The binder covered a largely helical patch on a helix-turn-helix domain-containing protein from Oscillospiraceae, a surface where charged and polar side chains lie alongside a leucine and a tyrosine. The starting design was a 93-residue minibinder. All structures were computed, and the effect of each mutation was judged from the predicted interface rather than measured.

Target sequence: MRSFSLRFFGQRLLALRQEQHLTQKAMAEYLGCTASNYQKMEYGQVNVSASTLAALSARFSVSTDYLLGLSDQR

Starting binder sequence: DDEEEDDGVEAADGTAEQQIASAERALARIRSVKALRRAMGKAVLFHDANGIDTTEYTQVLMQPESSSTPAMLRRLLRKMLREARAVRRRQQQ

Computed backbone of the complex, before any changes:
């Protein structure tokens, strides 16, 4: 069964951030959380809220399905 | 088994000085894998903000805790501390 993978989500998030040459601190400021908490998202250690997912989708102009690992199309 | 110890309370991400100090505290005594990984995460924040390559350290942190040993983490954390101190010295000259 295909299911959401927190680690895969984190890996895609990290890659998108590096493509844009953004620091983890900058991402945390955009999301309104601590940089340590943002790190946990990239490392697959915390779930994200739907509002966080939507903000990430908007920031990187990618689909939520892409972020969730349900599609390889952005 | 080692317990996590917060020798200096750090509210959120901390300043650059506090991030370096976190690494120093983690190396000062025997720490669990979880505690060492947490200290490494704080050191990554310093590296990321100062343009120091984080690839090696991030790859470790993205793996499960079971993939890490205290010896490996301490070795990497010492390397990160040396890199951080070198950058801070150049910034202060």
């Amino acid at each position: 069964m295909r299911s959401f993978s927190l680690r895969f989500f984190g890996q895609r998030l990290l890659a998108l951030r590096q493509e844009q040459h953004l620091t983890q601190k900058a991402m945390a400021e955009y999301l309104g959380c601590t940089a340590s908490n943002y790190q946990k998202m990239e490392y697959g250690q915390v779930n994200v809220s739907a509002s966080t997912l939507a903000a990430l989708s908007a920031r990187f102009s990618v689909s939520t399905d892409y972020l969730l690992g349900l599609s390889d199309q952005r | 088994d080692d317990e996590e110890e917060d020798d200096g309370v750090e509210a959120a991400d901390g300043t650059a000085e506090q991030q370096i100090a976190s690494a120093e505290r983690a190396l000062a005594r025997i720490r669990s894998v979880k505690a060492l990984r947490r200290a490494m995460g704080k050191a990554v924040l310093f590296h990321d903000a100062n343009g120091i390559d984080t690839t090696e350290y991030t790859q470790v942190l993205m793996q499960p805790e079971s993939s890490s040993t205290p010896a490996m983490l301490r070795r990497l954390l010492r390397k990160m501390l040396r890199e951080a101190r070198a950058v801070r010295r150049r910034q202060q000259q």

## Mutant 1

The binder mutations D13G/D48W replaced two aspartates. D13, in helix 1, had lain against target T34 and A35 and hydrogen bonded to S36 and the nearby backbone. D48, in helix 3, had formed a salt bridge with target R17, rested on T23 and hydrogen bonded to the Q24 backbone.

The mutant was a far poorer predicted binder than the starting design, which remained the running best. It had no reliable placement on the target. Glycine and tryptophan both lack a carboxylate, so either loss could have been responsible.

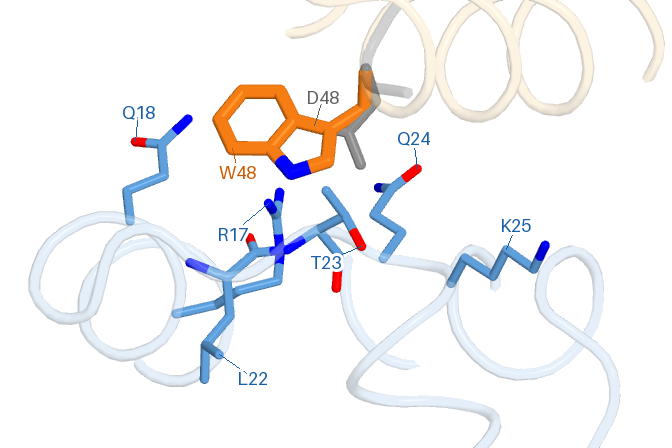
Binder D48W overlaid on the earlier pose near target R17, T23 and Q24, with the old side chain gray, the new one orange and target residues blue. Dashes in these pictures mark polar contacts in a single prediction; a bond that most other predictions lack is treated as absent in the text.

## Mutant 2

L45E/D48Y altered neighbouring turns of binder helix 3, where L45 had packed against target A35 and Q39 and D48 had paired with R17.

Predicted binding was much weaker, and no convincing complex emerged. Glutamate may have been costly to bury in the leucine's place, while tyrosine could not supply the aspartate's charge.

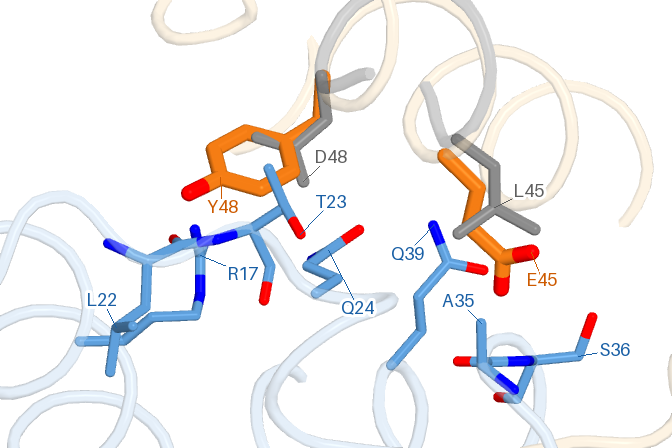
Binder L45E/D48Y overlaid on the earlier pose beside target R17, Q24, A35 and Q39.

## Mutant 3

L45Y/D48Y put tyrosine at both positions, replacing the leucine against target A35 and Q39 and the aspartate at R17.

This too was a much poorer predicted binder, with an uncertain pose. An uncharged residue at binder position 45 did not rescue D48Y, although the bulky ring may have caused trouble of its own.

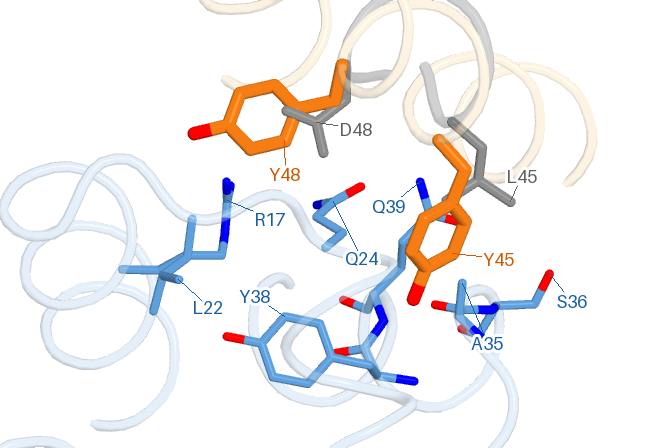
Binder L45Y/D48Y overlaid on the earlier pose among target R17, Q24, A35 and Q39.

## Mutant 4

D13S/R37Q/G41K/D48H changed both aspartates and two more residues of binder helix 3. R37 had only grazed target Q45, and the G41 backbone had hydrogen bonded to target Q39.

The mutant was predicted to bind far more weakly and could not be docked with confidence. Mostly neutral histidine would be a poor partner for target R17, but four simultaneous mutations left the cause open.

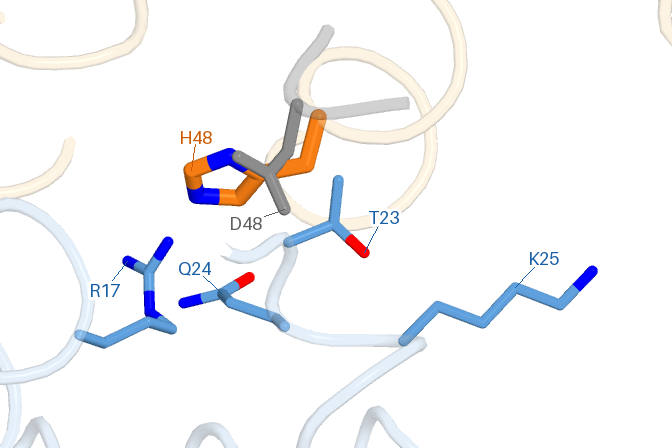
Binder D48H overlaid on the earlier pose next to target R17, T23, Q24 and K25.

## Mutant 5

D13E/L61N lengthened the binder's acidic side chain at target T34 to S36 and replaced the helix 4 leucine that had packed on target Y43.

The result was a far poorer predicted binder with no dependable pose, even though binder D48 was intact. Polar asparagine probably covered the tyrosine ring badly, and the longer glutamate may also have disturbed the hydrogen bonds at S36.

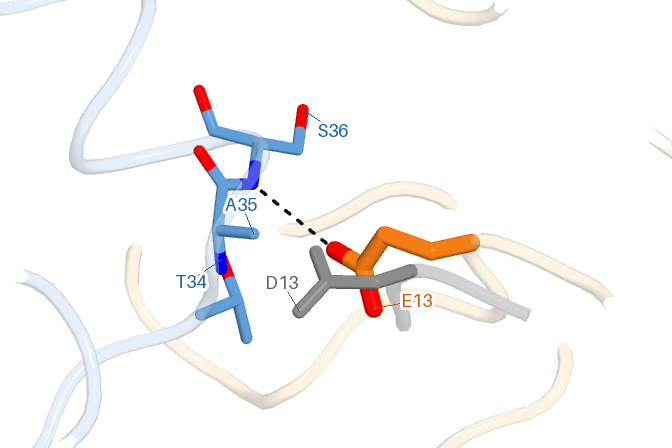
Binder D13E with target T34, A35 and S36.

## Mutant 6

L61I/Q63T exchanged the binder's leucine on target Y43 for its isomer and shortened a loop residue that had brushed target R7.

The mutant was predicted to bind more weakly. Binder I61 still packed on target Y43, now joined by T58, but T63 made no lasting contact and M62 lost its packing on target L14. Isoleucine branches closer to the backbone than leucine, which may have unsettled the neighbouring methionine.

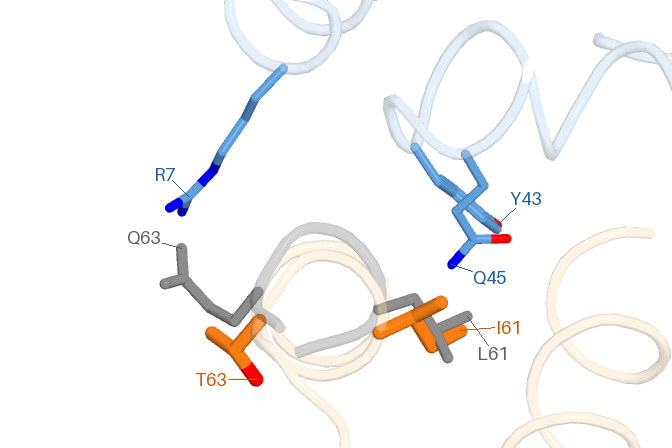
Binder L61I/Q63T near target R7, Y43 and Q45.

## Mutant 7

A12V/V44F/D48K/L61F enlarged three nonpolar binder residues and reversed the charge facing target R17. A12 had rested on target T34, V44 had lightly touched Q24, Q39 and Y43, and L61 had packed on Y43.

It was a poorer predicted binder and adopted a different pose. Binder V12 met target F4, and both new phenylalanines met target A50. Binder K48 lay against target F4, T64, L68 and L70, hydrogen bonding to T64 and forming a salt bridge with D65. Repulsion between the lysine and target R17 may have helped displace the binder.

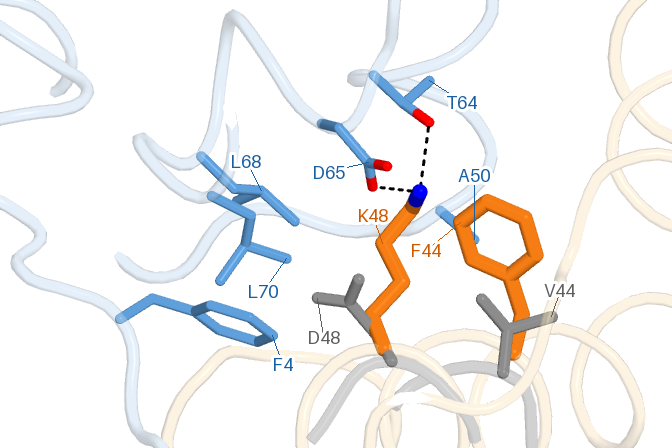
Binder V44F/D48K, with the old binder overlaid on the new pose, beside target F4, A50, T64 and D65.

## Mutant 8

A12L/D48T/L61F/P64V changed the binder residues that had contacted target T34, R17, Y43 and R7, respectively.

Predicted binding weakened sharply, and no pose was trustworthy. Threonine can hydrogen bond but cannot form a salt bridge. With the whole interface altered, however, the loss could not be assigned to one position.

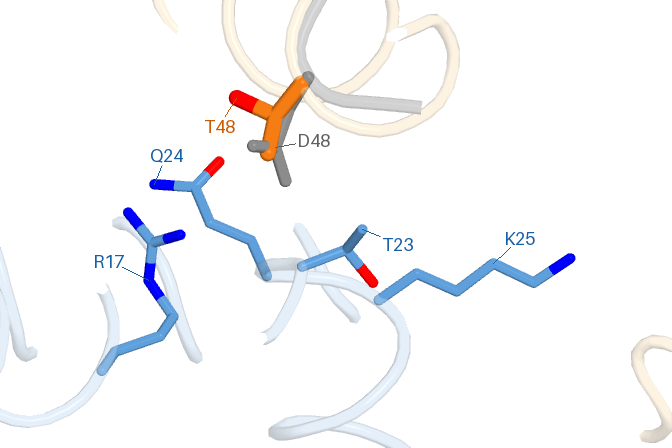
Binder D48T overlaid on the earlier pose near target R17, T23 and Q24.

## Mutant 9

K42E/D48S paired a charge reversal at binder K42, which had no regular target contact, with a serine in place of the aspartate at target R17.

The mutant was a much poorer predicted binder and found no well-defined position. Since only D48 had been a steady part of the interface, this pointed more directly to its carboxylate: even a small polar replacement seemed insufficient. An indirect effect of K42E remained possible.

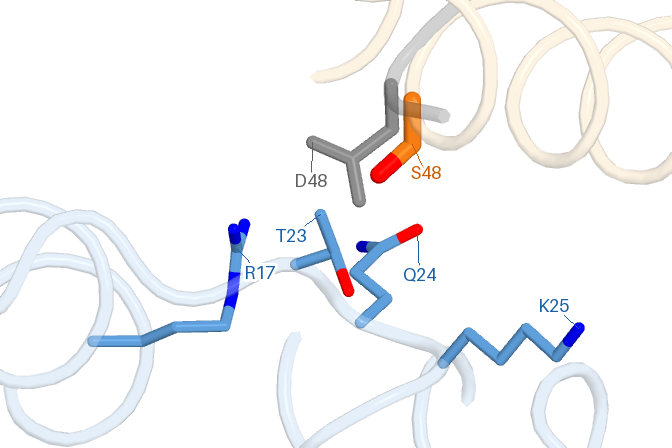
Binder D48S overlaid on the earlier pose near target R17, T23 and Q24.

## Mutant 10

V44Q/P64E introduced polar side chains where binder V44 had skimmed target Q24, Q39 and Y43 and the loop residue P64 had packed on target R7.

This mutant was predicted to bind much more weakly, and its placement was unresolved. The valine's light contacts offered little explanation. Glutamine may have been crowded there, or removing proline may have loosened the loop.

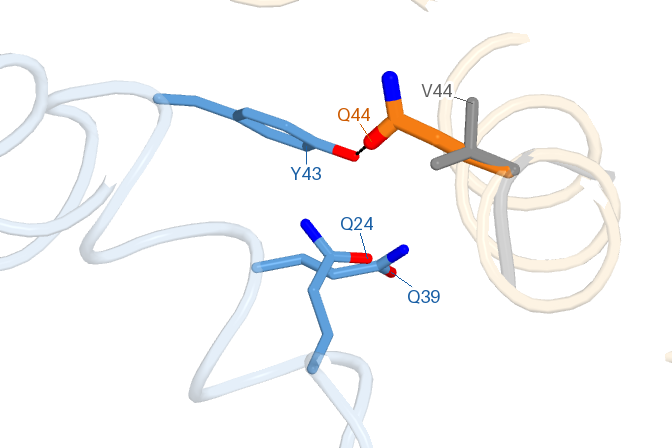
Binder V44Q with target Q24, Q39 and Y43.

## Mutant 11

A12G/D13K/L61V/Q63M changed the binder's helix 1 pair at target T34 to S36, the leucine on Y43 and the glutamine that had grazed R7.

The outcome was a poorer predicted binder. Binder G12, K13 and M63 made no persistent target contacts, whereas V61 still packed on target Y43. Keeping a nonpolar side chain there may explain why this mutant fared less badly than D13E/L61N.

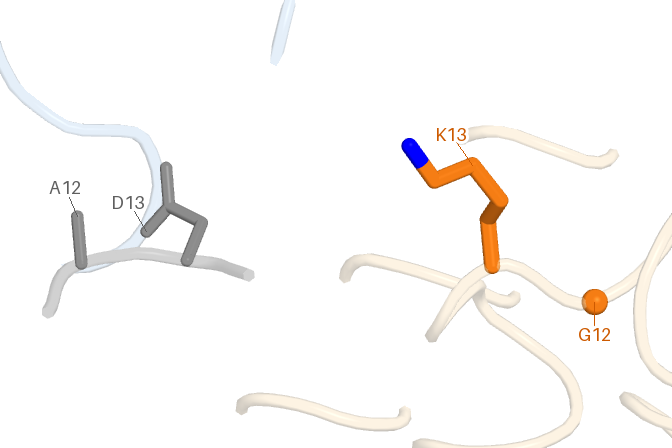
Binder A12G/D13K, with the old binder overlaid on the new pose and no target residue close enough to draw.

## Mutant 12

A43S/S67E changed a residue in binder helix 3 and another in a loop, neither of which had been in steady contact with the target.

The mutant was a better predicted binder and became the running best, so both mutations were carried forward. Neither new side chain held a target contact, but the pose shifted. Binder E3 gained a salt bridge with target K40, and the binder L61 backbone hydrogen bonded to target Q45. Binder D13 left target T34 and A35 and paired with K25. The mutations presumably acted indirectly, in a way the contacts did not reveal.

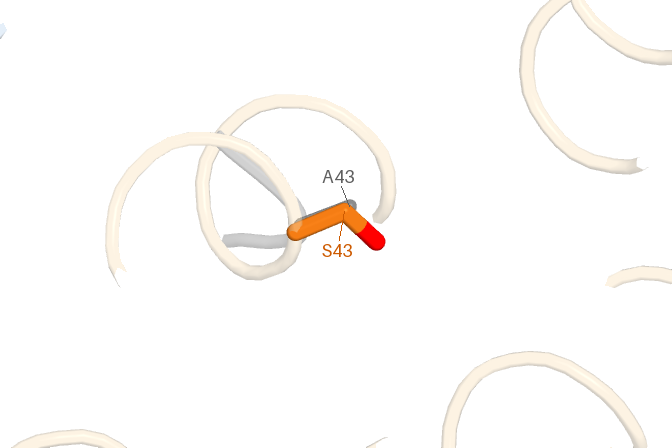
Binder A43S, with no target residue close enough to draw.

## Mutant 13

A12L/D13E/L61E/M62L was made on the new running best. Binder A12 had brushed target K25 and D13 had formed a salt bridge with it. L61 had packed on target Y43, with its backbone bonded to Q45, and M62 had packed on Q11 and Y43.

It was predicted to bind far more weakly, with no credible pose. D13E and M62L preserved the general chemistry, making the charge that L61E brought against the tyrosine a plausible, though unisolated, cause.

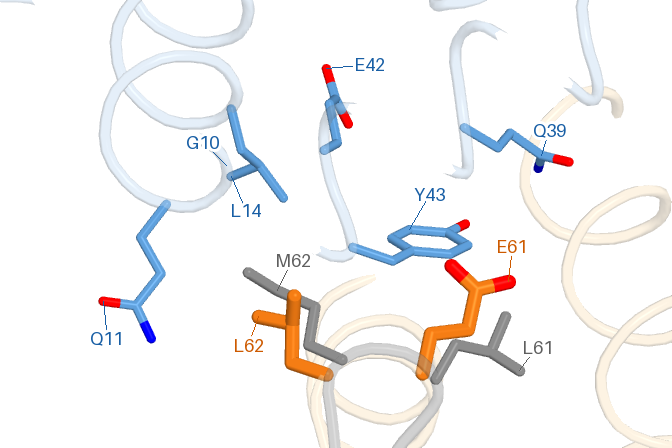
Binder L61E/M62L overlaid on the earlier pose beside target Q11, L14, E42 and Y43.

## Mutant 14

K34R/G41Q/T58D/Q59L changed two residues each in binder helices 3 and 4. G41 had offered only a backbone hydrogen bond to target Q39, and T58 had lightly touched target L14 and Y43. K34 and Q59 had no consistent contacts.

The mutant was predicted to bind more tightly, and all four mutations entered the running best. Binder Q41 kept the backbone bond and added packing on target Q39 and Y43. Binder D58 packed on target L14 and Y43 and hydrogen bonded to Y43, while R34 and L59 stayed clear. Binder D48 also gained packing on target Q24, and the M62 backbone bonded to target R7. Fuller coverage of the tyrosine, whose hydroxyl suits a carboxylate partner, probably helped, though no mutation was tested alone.

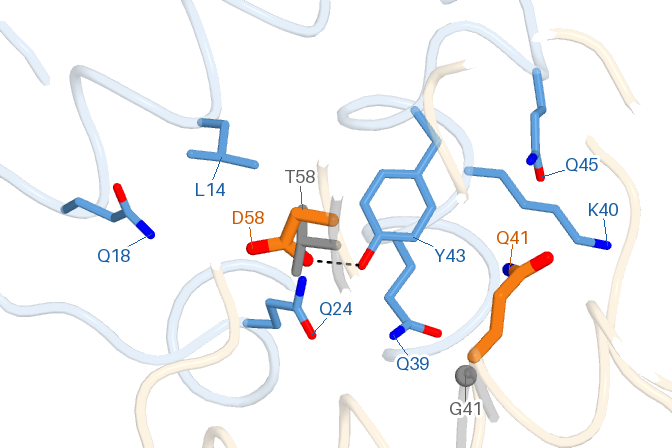
Binder G41Q/T58D with target L14, Q39, Y43 and Q45.

## Mutant 15

G14A/A16P changed a binder loop glycine and an alanine at the start of helix 2, neither a regular contact with the target.

This was a better predicted binder, and the running best took on both mutations. The new residues stayed off the target, but binder Q41 gained a hydrogen bond to target Q45 and binder L45 gained packing on target S36. Both substitutions restrict the backbone, so they may have steadied the turn between the first two helices.

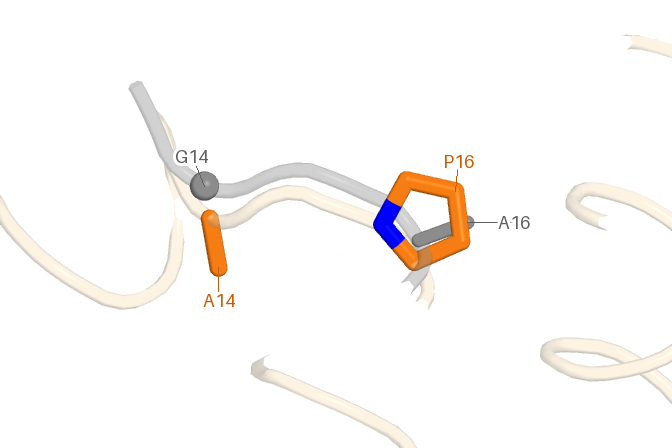
Binder G14A/A16P, with no target residue close enough to draw.

## Mutant 16

V9E/V44F/L61E/Q63M included two binder positions without steady contacts, V9 and Q63. V44 had grazed target Q24, Q39 and Y43, and L61 had packed on Y43.

The mutant was a far poorer predicted binder with no assured pose, and it was not kept. Glutamate at binder position 61 again accompanied a large loss, although phenylalanine may also have crowded the space at position 44.

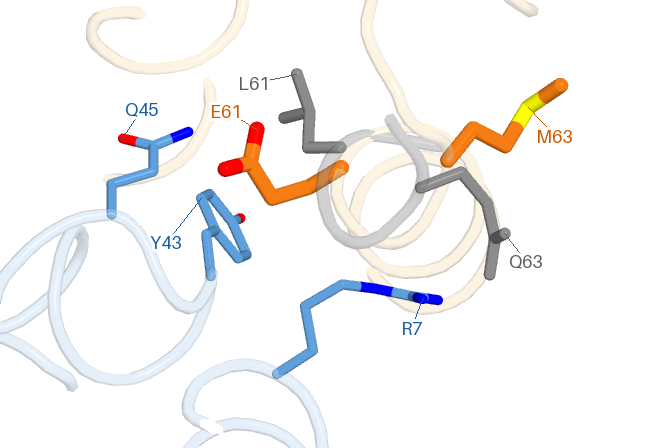
Binder L61E/Q63M overlaid on the earlier pose near target R7, Y43 and Q45.

## What the predictions favored

The best design overall was mutant 15, carrying G14A/A16P/K34R/G41Q/A43S/T58D/Q59L/S67E. It was a far better predicted binder than the starting design, and its interface was modelled with confidence.

Final binder sequence: DDEEEDDGVEAADATPEQQIASAERALARIRSVRALRRAMQKSVLFHDANGIDTTEYDLVLMQPESESTPAMLRRLLRKMLREARAVRRRQQQ

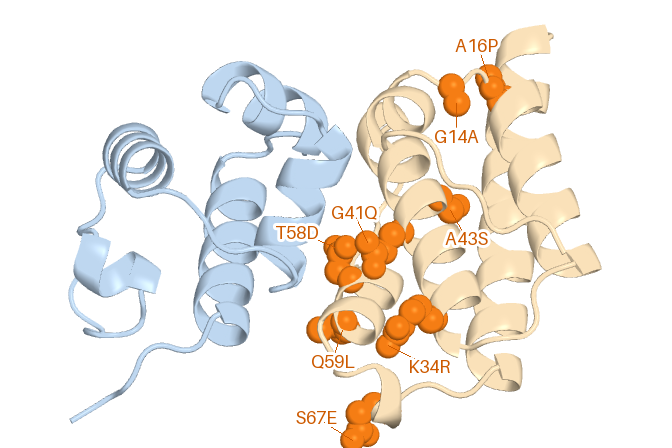
The final complex, with the target pale blue, the binder pale orange and side chains that differ from the start shown as orange spheres.

The predictions favored an aspartate at binder position 48, pairing with target R17 and bonding to the Q24 backbone. They also favored surrounding target Y43 with nonpolar binder L61 and M62, the latter reaching target Q11 and L14, and with polar Q41 and D58, which combined packing with hydrogen bonds. Binder L45 supplied nonpolar packing against target Q24, A35, S36 and Q39, and acidic D13 paired with target K25.

The changes to avoid were replacing binder D48, putting a polar or charged residue at position 61, and enlarging V44. Even nonpolar substitutes for L61 appeared only in poorer predicted binders, as did every replacement of D13 or L45. Because mutations always came in groups, these preferences were inferences. The predicted gains came from keeping the established side-chain contacts, adding to those around target Y43, and adjusting binder residues outside the interface.